The target was an HMA domain-containing protein from Pasteurellaceae.

Target sequence: MKKLLTALLLSLFTVFSVQAKDTPIKAEKQIVLKVNEMTCQLCAYLVNKELRNIDGVISTKASIKDRTVTVLENSKVTDEQLINAIHKLNYTAEVVK

Starting minibinder sequence: SLKEKLKVALRRIIDRVEEGKKEGLPRKAAEDIEMMFINFLEENEDEPDPGGIYPVMILAAYKRIEDLLVKENSFEAALRFIRDFLDDLN

Predicted structure:
């Protein structure tokens, strides 16, 4: 009886270990900000630079045509951090989904 | 210092506006000035800038210079603005 209970418990641990091993790595997320004042190359350069200074921002891609910046970030970054970085330039930002 | 380096860059920008005036090409002058400001910011990104004020000043200044050159088509107004900006740095 003790050997049977031990074998059953080990089998259950093996299943749990496999499931825990398959836990996904925290996903990167993408967010788009509308920045109406971003109308020139210097404007876009500074927007990108302020956003890239945020710990957890991986990359940024500005579109002057659309006046948007696409931000790739890890889960550490908040929308408030992104908006505040844009506000340092006296620009406005809003999240667009 | 970043202030003294900006003064040097603004004198070169004045020269670029004077060249643009001779050429009759206000949009090209504005585009070249935009790149001169980008290059200035890149070249000096490690210089101390407490409060991060220089990017904000440069951005506002460029937008005004662009408006004067392109929208108002006035090299003289752009030169006056840049000279006033240069004096205000003192």

All structures and binding effects described here were computed, not measured.

The first variant changed V to P at position 56, in helix 3 of the binder, where the valine had only grazed target K88, L89 and N90. With proline in place, the target was predicted to be engaged better than by the starting design. P56 rested against target L89, and binder F37 gained a contact with target L42, so the rigid ring may have improved the seating of the binder. This variant became the template, the best design so far and the basis for further substitutions.

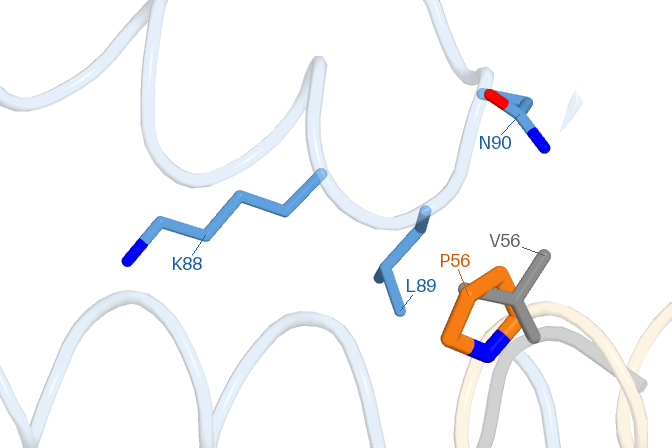
V to P at position 56 beside target K88, L89 and N90, with the old side chain gray, the new one orange and target residues blue. The close-ups each come from a single predicted structure, whose polar contacts are dashed; the text follows the consensus of the predictions, so the two can differ.

The next variant combined E to F at position 34 with Y to I at position 62. E34, in helix 2, had lain against target Q41 and L42 and hydrogen-bonded to their backbone, while Y62, in helix 3, had touched target C40 and L42. Following these substitutions, modelled binding was far weaker than for the template. No reliable complex emerged. Phenylalanine cannot form the glutamate's hydrogen bonds, but either substitution could have been responsible.

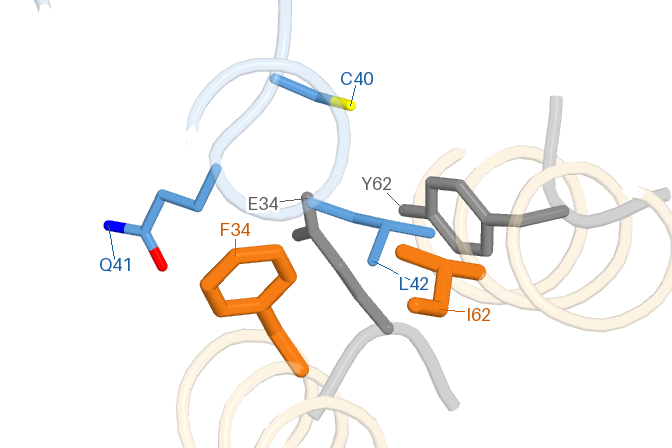
E to F at position 34 and Y to I at position 62, with target C40, Q41 and L42.

L to Q at position 59 was paired with Y to F at position 62. L59, in helix 3, had sat among target L42, C43, L46 and Y91, and Y62 against target C40 and L42. Predicted affinity was greatly diminished versus the template. The binder could not be placed with confidence, possibly because a polar amide suited this hydrophobic patch poorly, although the two effects were not separated here.

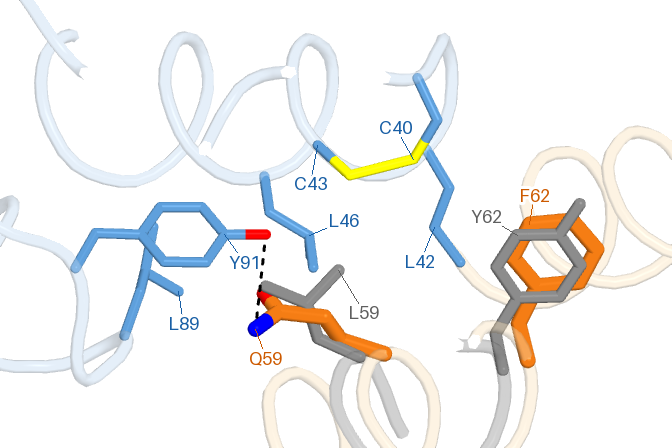
L to Q at position 59 and Y to F at position 62, with target C40, L42, C43, L46, L89 and Y91.

Another variant joined E to P at position 42 with P to R at position 56. Binder E42, in helix 2, had contacted target Y45, and P56 had contacted target L89. With both in place, the target was expected to be engaged far less well than by the template. The binding mode was uncertain. Proline may have distorted helix 2, and arginine may have been unfavorable near target K88.

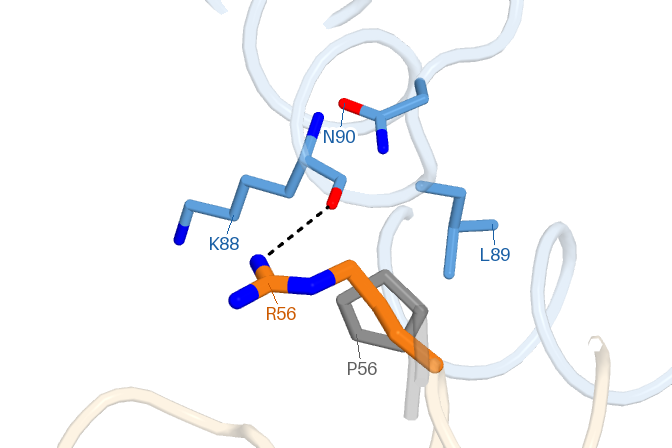
P to R at position 56, with target K88, L89 and N90.

L to K at position 59 replaced the leucine lying against target L42, C43, L46 and Y91. Following this substitution, the target was predicted to be bound much more weakly than by the template. No dependable arrangement of the two chains was found. The likely cause was the cost of burying a charge among largely nonpolar side chains.

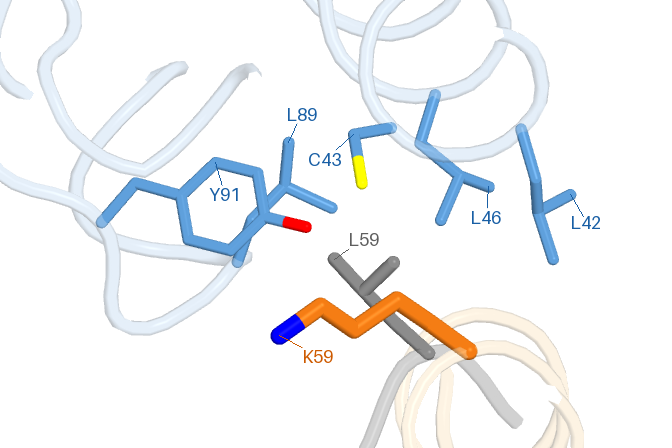
L to K at position 59, with target L42, C43, L46, L89 and Y91.

I to V at position 38 was made together with P to S at position 56. I38, in helix 2, had touched target Q41 and L42, and P56 had touched target L89. Computed affinity fell far below that of the template. The model gave no trustworthy contacts. Both substitutions removed nonpolar surface from the interface, and either or both could have caused the loss.

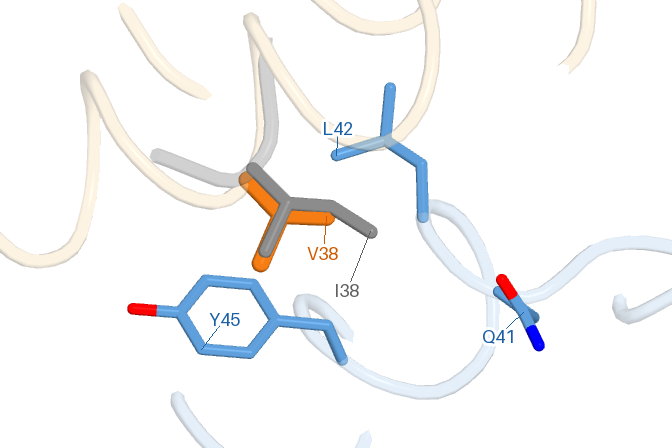
I to V at position 38, with target Q41, L42 and Y45.

P to E at position 56 exchanged the ring resting on target L89 for an acidic side chain. With glutamate in place, predicted engagement was far poorer than with the template. E56 still reached target L89 and also touched N90, so lost contacts did not explain the result. A flexible, charged side chain was probably a poorer partner for the target leucine than a compact, nonpolar ring.

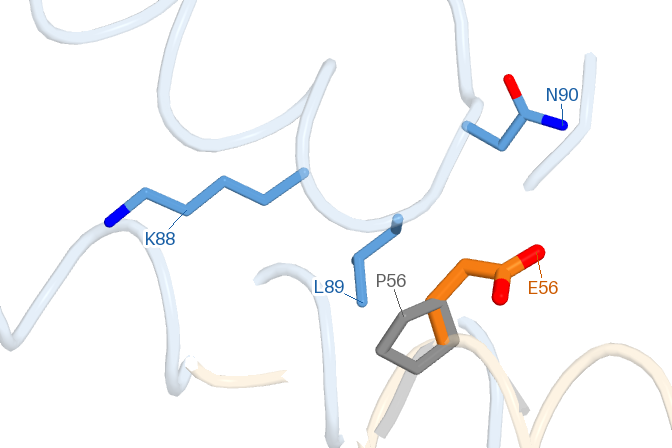
P to E at position 56, with target K88, L89 and N90.

L to E at position 41 altered a helix 2 residue that had leaned on target Y45 and L46. Following the change, the target was expected to be bound far less well than by the template. E41 kept the contact with target L46 and formed a backbone hydrogen bond with target K49, but it left Y45, and binder P55 lost its contact with L46. The new bond apparently did not repay the lost hydrophobic packing.

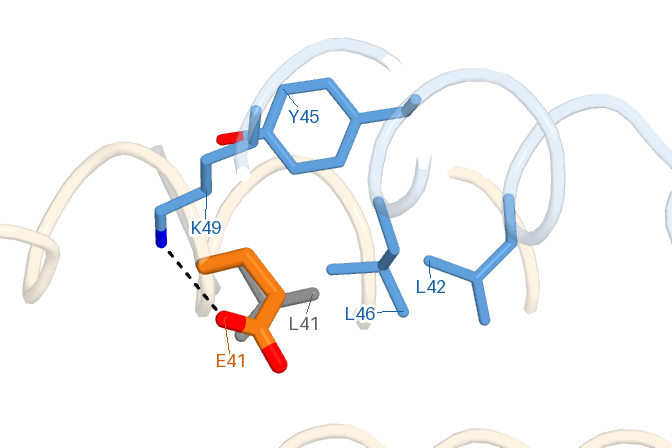
L to E at position 41, with target L42, Y45, L46 and K49.

I to T at position 58 changed a helix 3 residue that had made only glancing contact with target L42. Modelled affinity was sharply reduced from that of the template. No well-defined complex was obtained. So marginal a contact hardly accounted for the loss, and the isoleucine may instead have supported the packing of the binder's own helices.

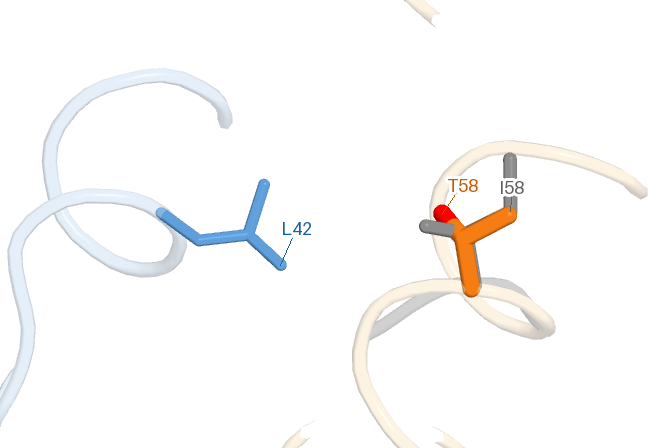
I to T at position 58, with target L42.

L to I at position 59 substituted an isomer for the leucine that had met target L42, C43, L46 and Y91. With isoleucine in place, the target was predicted to be engaged less well than by the template. I59 touched target L46, L89 and Y91 but no longer L42 or C43. Hydrophobicity alone thus seemed insufficient, since branching closer to the backbone left one side of the patch uncovered.

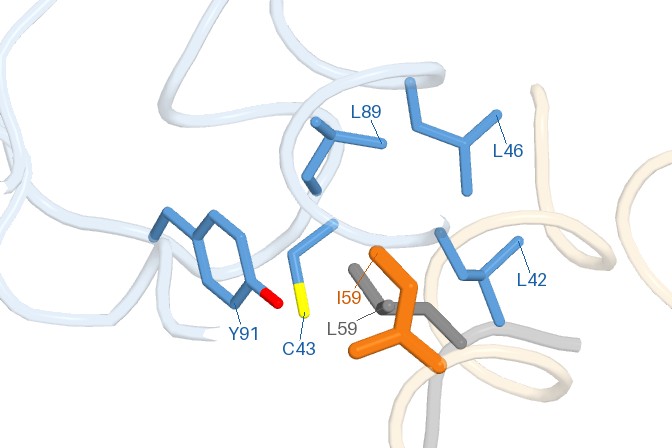
L to I at position 59, with target L42, C43, L46, L89 and Y91.

L to I at position 41 made the same exchange at the binder residue facing target Y45 and L46. Following this substitution, modelled binding was about as strong as for the template. I41 preserved both contacts and also reached target K49, suggesting that this site accepted more than one nonpolar shape. The substitution was not carried forward.

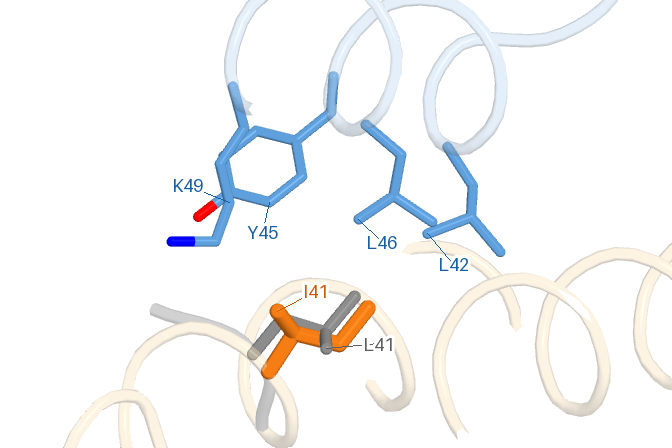
L to I at position 41, with target L42, Y45, L46 and K49.

Y to F at position 62, now on its own, removed the hydroxyl from the ring beside target C40 and L42. Predicted affinity was roughly retained, and the template stayed unchanged. F62 made the same contacts, so the hydroxyl appeared dispensable. This also pointed to glutamine at position 59 as the main cause of the loss when the two had been combined.

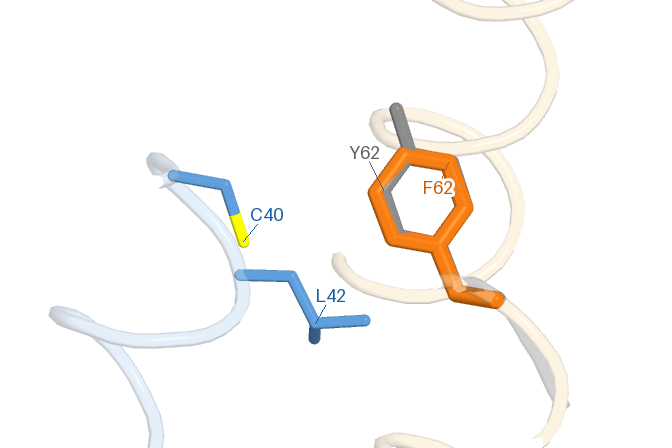
Y to F at position 62, with target C40 and L42.

I to V at position 38 was then paired with I to L at position 82. I38 had contacted target Q41 and L42, whereas I82, in helix 4, had no persistent target contact. With this pair in place, computed engagement was far weaker than with the template. V38 held target L42 but lost Q41, and L82 remained off the interface. The shorter valine was the more obvious suspect, though an effect of L82 on the fold could not be excluded.

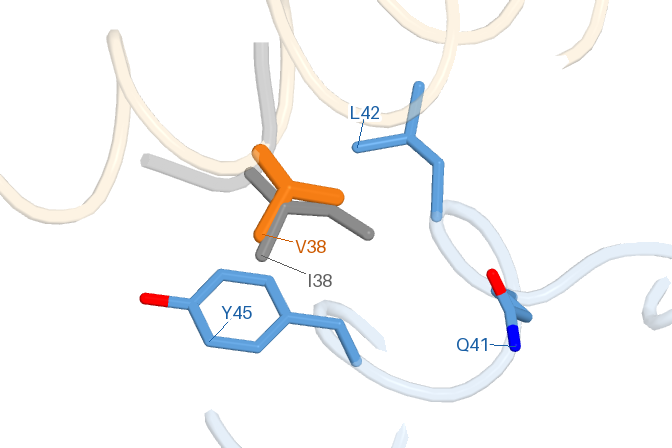
I to V at position 38, with target Q41, L42 and Y45.

K to E at position 21 and K to R at position 22 changed neighboring helix 1 residues, neither in steady contact with the target. Following these substitutions, the target was predicted to be bound better than by the template. E21 and R22 also stayed off the interface, so contacts did not explain the gain. Altered net charge or helix stability may have contributed, and neither substitution could be credited alone. Both were kept in the new template.

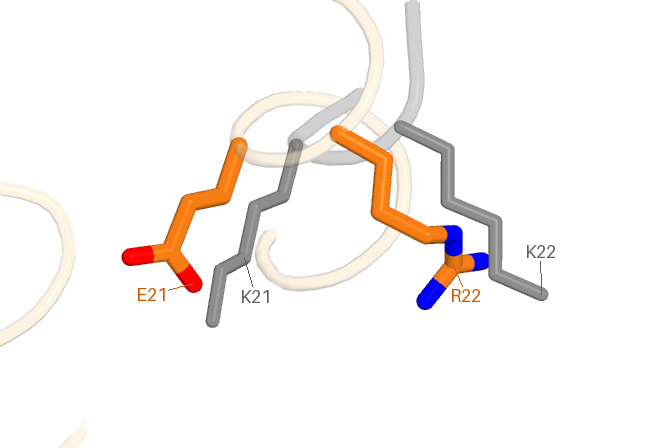
K to E at position 21 and K to R at position 22, with no target residue near enough to be drawn.

L to Y at position 41 was combined with L to F at position 59. Binder L41 had touched target Y45 and L46, and L59 had been surrounded by target L42, C43, L46, L89 and Y91. Expected affinity was far lower than for the template. The binder's position on the target was unresolved. One or both of the larger rings may have crowded the interface, or the tyrosine hydroxyl may have been buried without a partner.

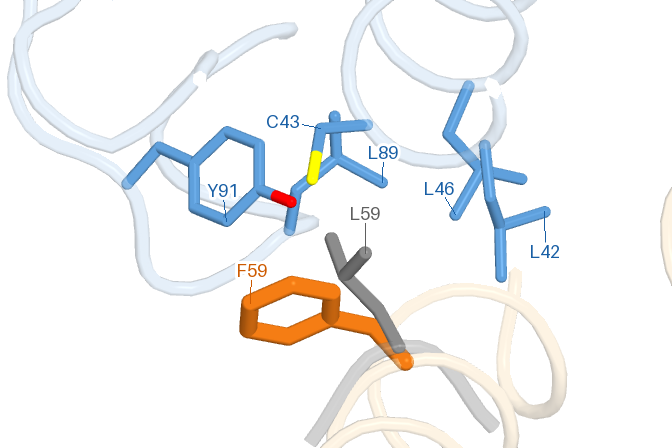
L to F at position 59, with target L42, C43, L46, L89 and Y91.

E to Y at position 34 replaced the glutamate that had hydrogen-bonded to the backbone of target Q41 and L42. With tyrosine in place, the target was predicted to be engaged far more weakly than by the template. No credible bound structure resulted, as with the earlier variant carrying phenylalanine here. A carboxylate suits the exposed backbone NH groups at the start of a helix, and E34 probably capped the target helix in a way neither ring could.

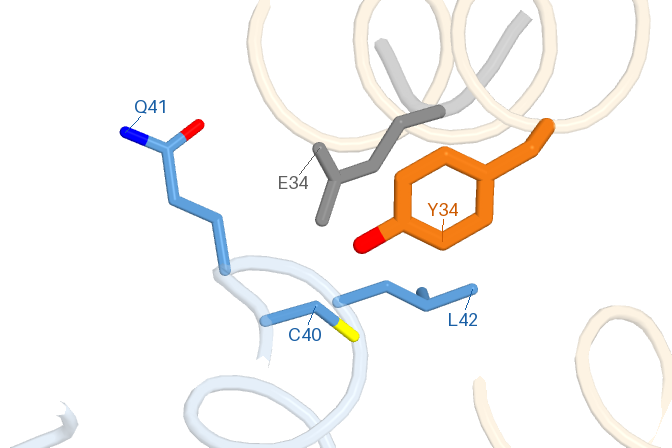
E to Y at position 34, with target C40, Q41 and L42.

P to W at position 56 put a large aromatic side chain where proline had met target L89. Following the substitution, computed binding was weaker than for the template. W56 still contacted L89 but found no additional partner. Its bulk apparently did not make up for the compact shape or backbone rigidity of proline.

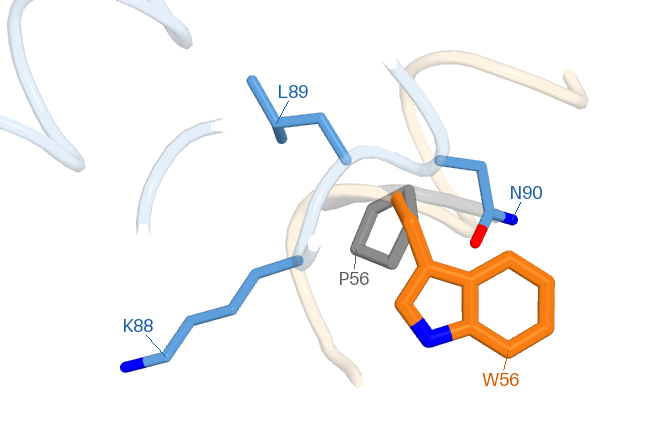
P to W at position 56, with target K88, L89 and N90.

I to M at position 38 lengthened the side chain lying on target Q41 and L42. Predicted affinity was greatly diminished relative to the template. M38 kept these contacts and also touched target Y45, so the contacts gave no explanation. Together with the valine variants, this suggested that the site needed both the size and the stiff, branched shape of isoleucine.

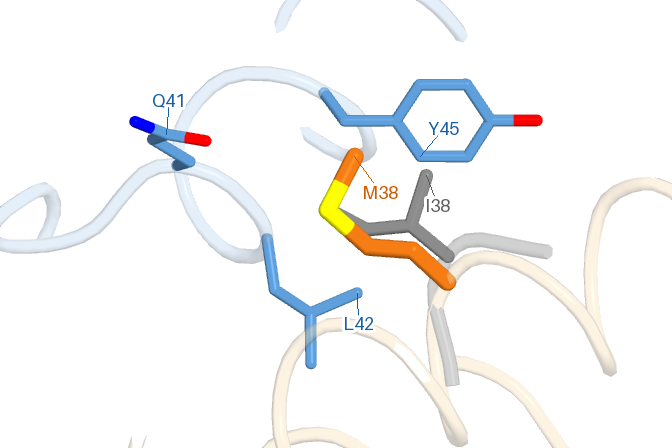
I to M at position 38, with target Q41, L42 and Y45.

L to F at position 41 introduced an aromatic ring where leucine had contacted target Y45 and L46. With phenylalanine in place, the target was predicted to be engaged better than by the template. F41 retained both contacts and extended to target L42, probably covering more of the nonpolar face of that helix. The earlier loss with Y41 and F59 therefore more likely arose from F59 or the tyrosine hydroxyl than from a ring at position 41. The substitution was kept.

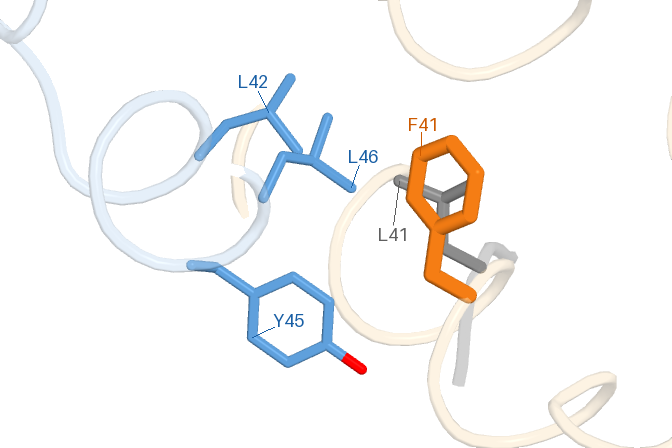
L to F at position 41, with target L42, Y45 and L46.

This variant was the best overall, carrying K to E at position 21, K to R at position 22, L to F at position 41 and V to P at position 56. Its interface was modelled with confidence, and it was predicted to bind far better than the starting design.

Final minibinder sequence: SLKEKLKVALRRIIDRVEEGEREGLPRKAAEDIEMMFINFFEENEDEPDPGGIYPPMILAAYKRIEDLLVKENSFEAALRFIRDFLDDLN

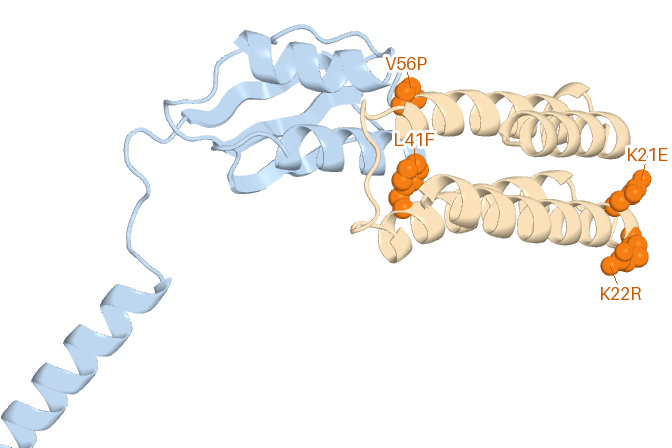
The whole final complex, with the target pale blue, the binder pale orange and the side chains that differ from the start as orange spheres.

Overall, the predictions favored a binder whose helices 2 and 3 covered the largely hydrophobic surface of target L42, C43, Y45, L46, L89 and Y91, with a glutamate at position 34 hydrogen-bonded to the backbone of target Q41 and L42. Shape appeared to matter closely at binder positions 59 and 38, where leucine and isoleucine, respectively, were preferred. Position 41 favored a nonpolar side chain, with phenylalanine the best of those tried, position 56 favored proline, and position 62 accepted tyrosine or phenylalanine. Binder F37, E42 and P55 completed the interface, while I58 and the E21 and R22 pair were favored despite little or no target contact. The predictions argued against charged side chains at positions 41, 56 and 59, polar ones at 58 and 59, aromatic rings at 34 and 56, and assuming that one hydrophobic residue could stand in for another at 38 or 59.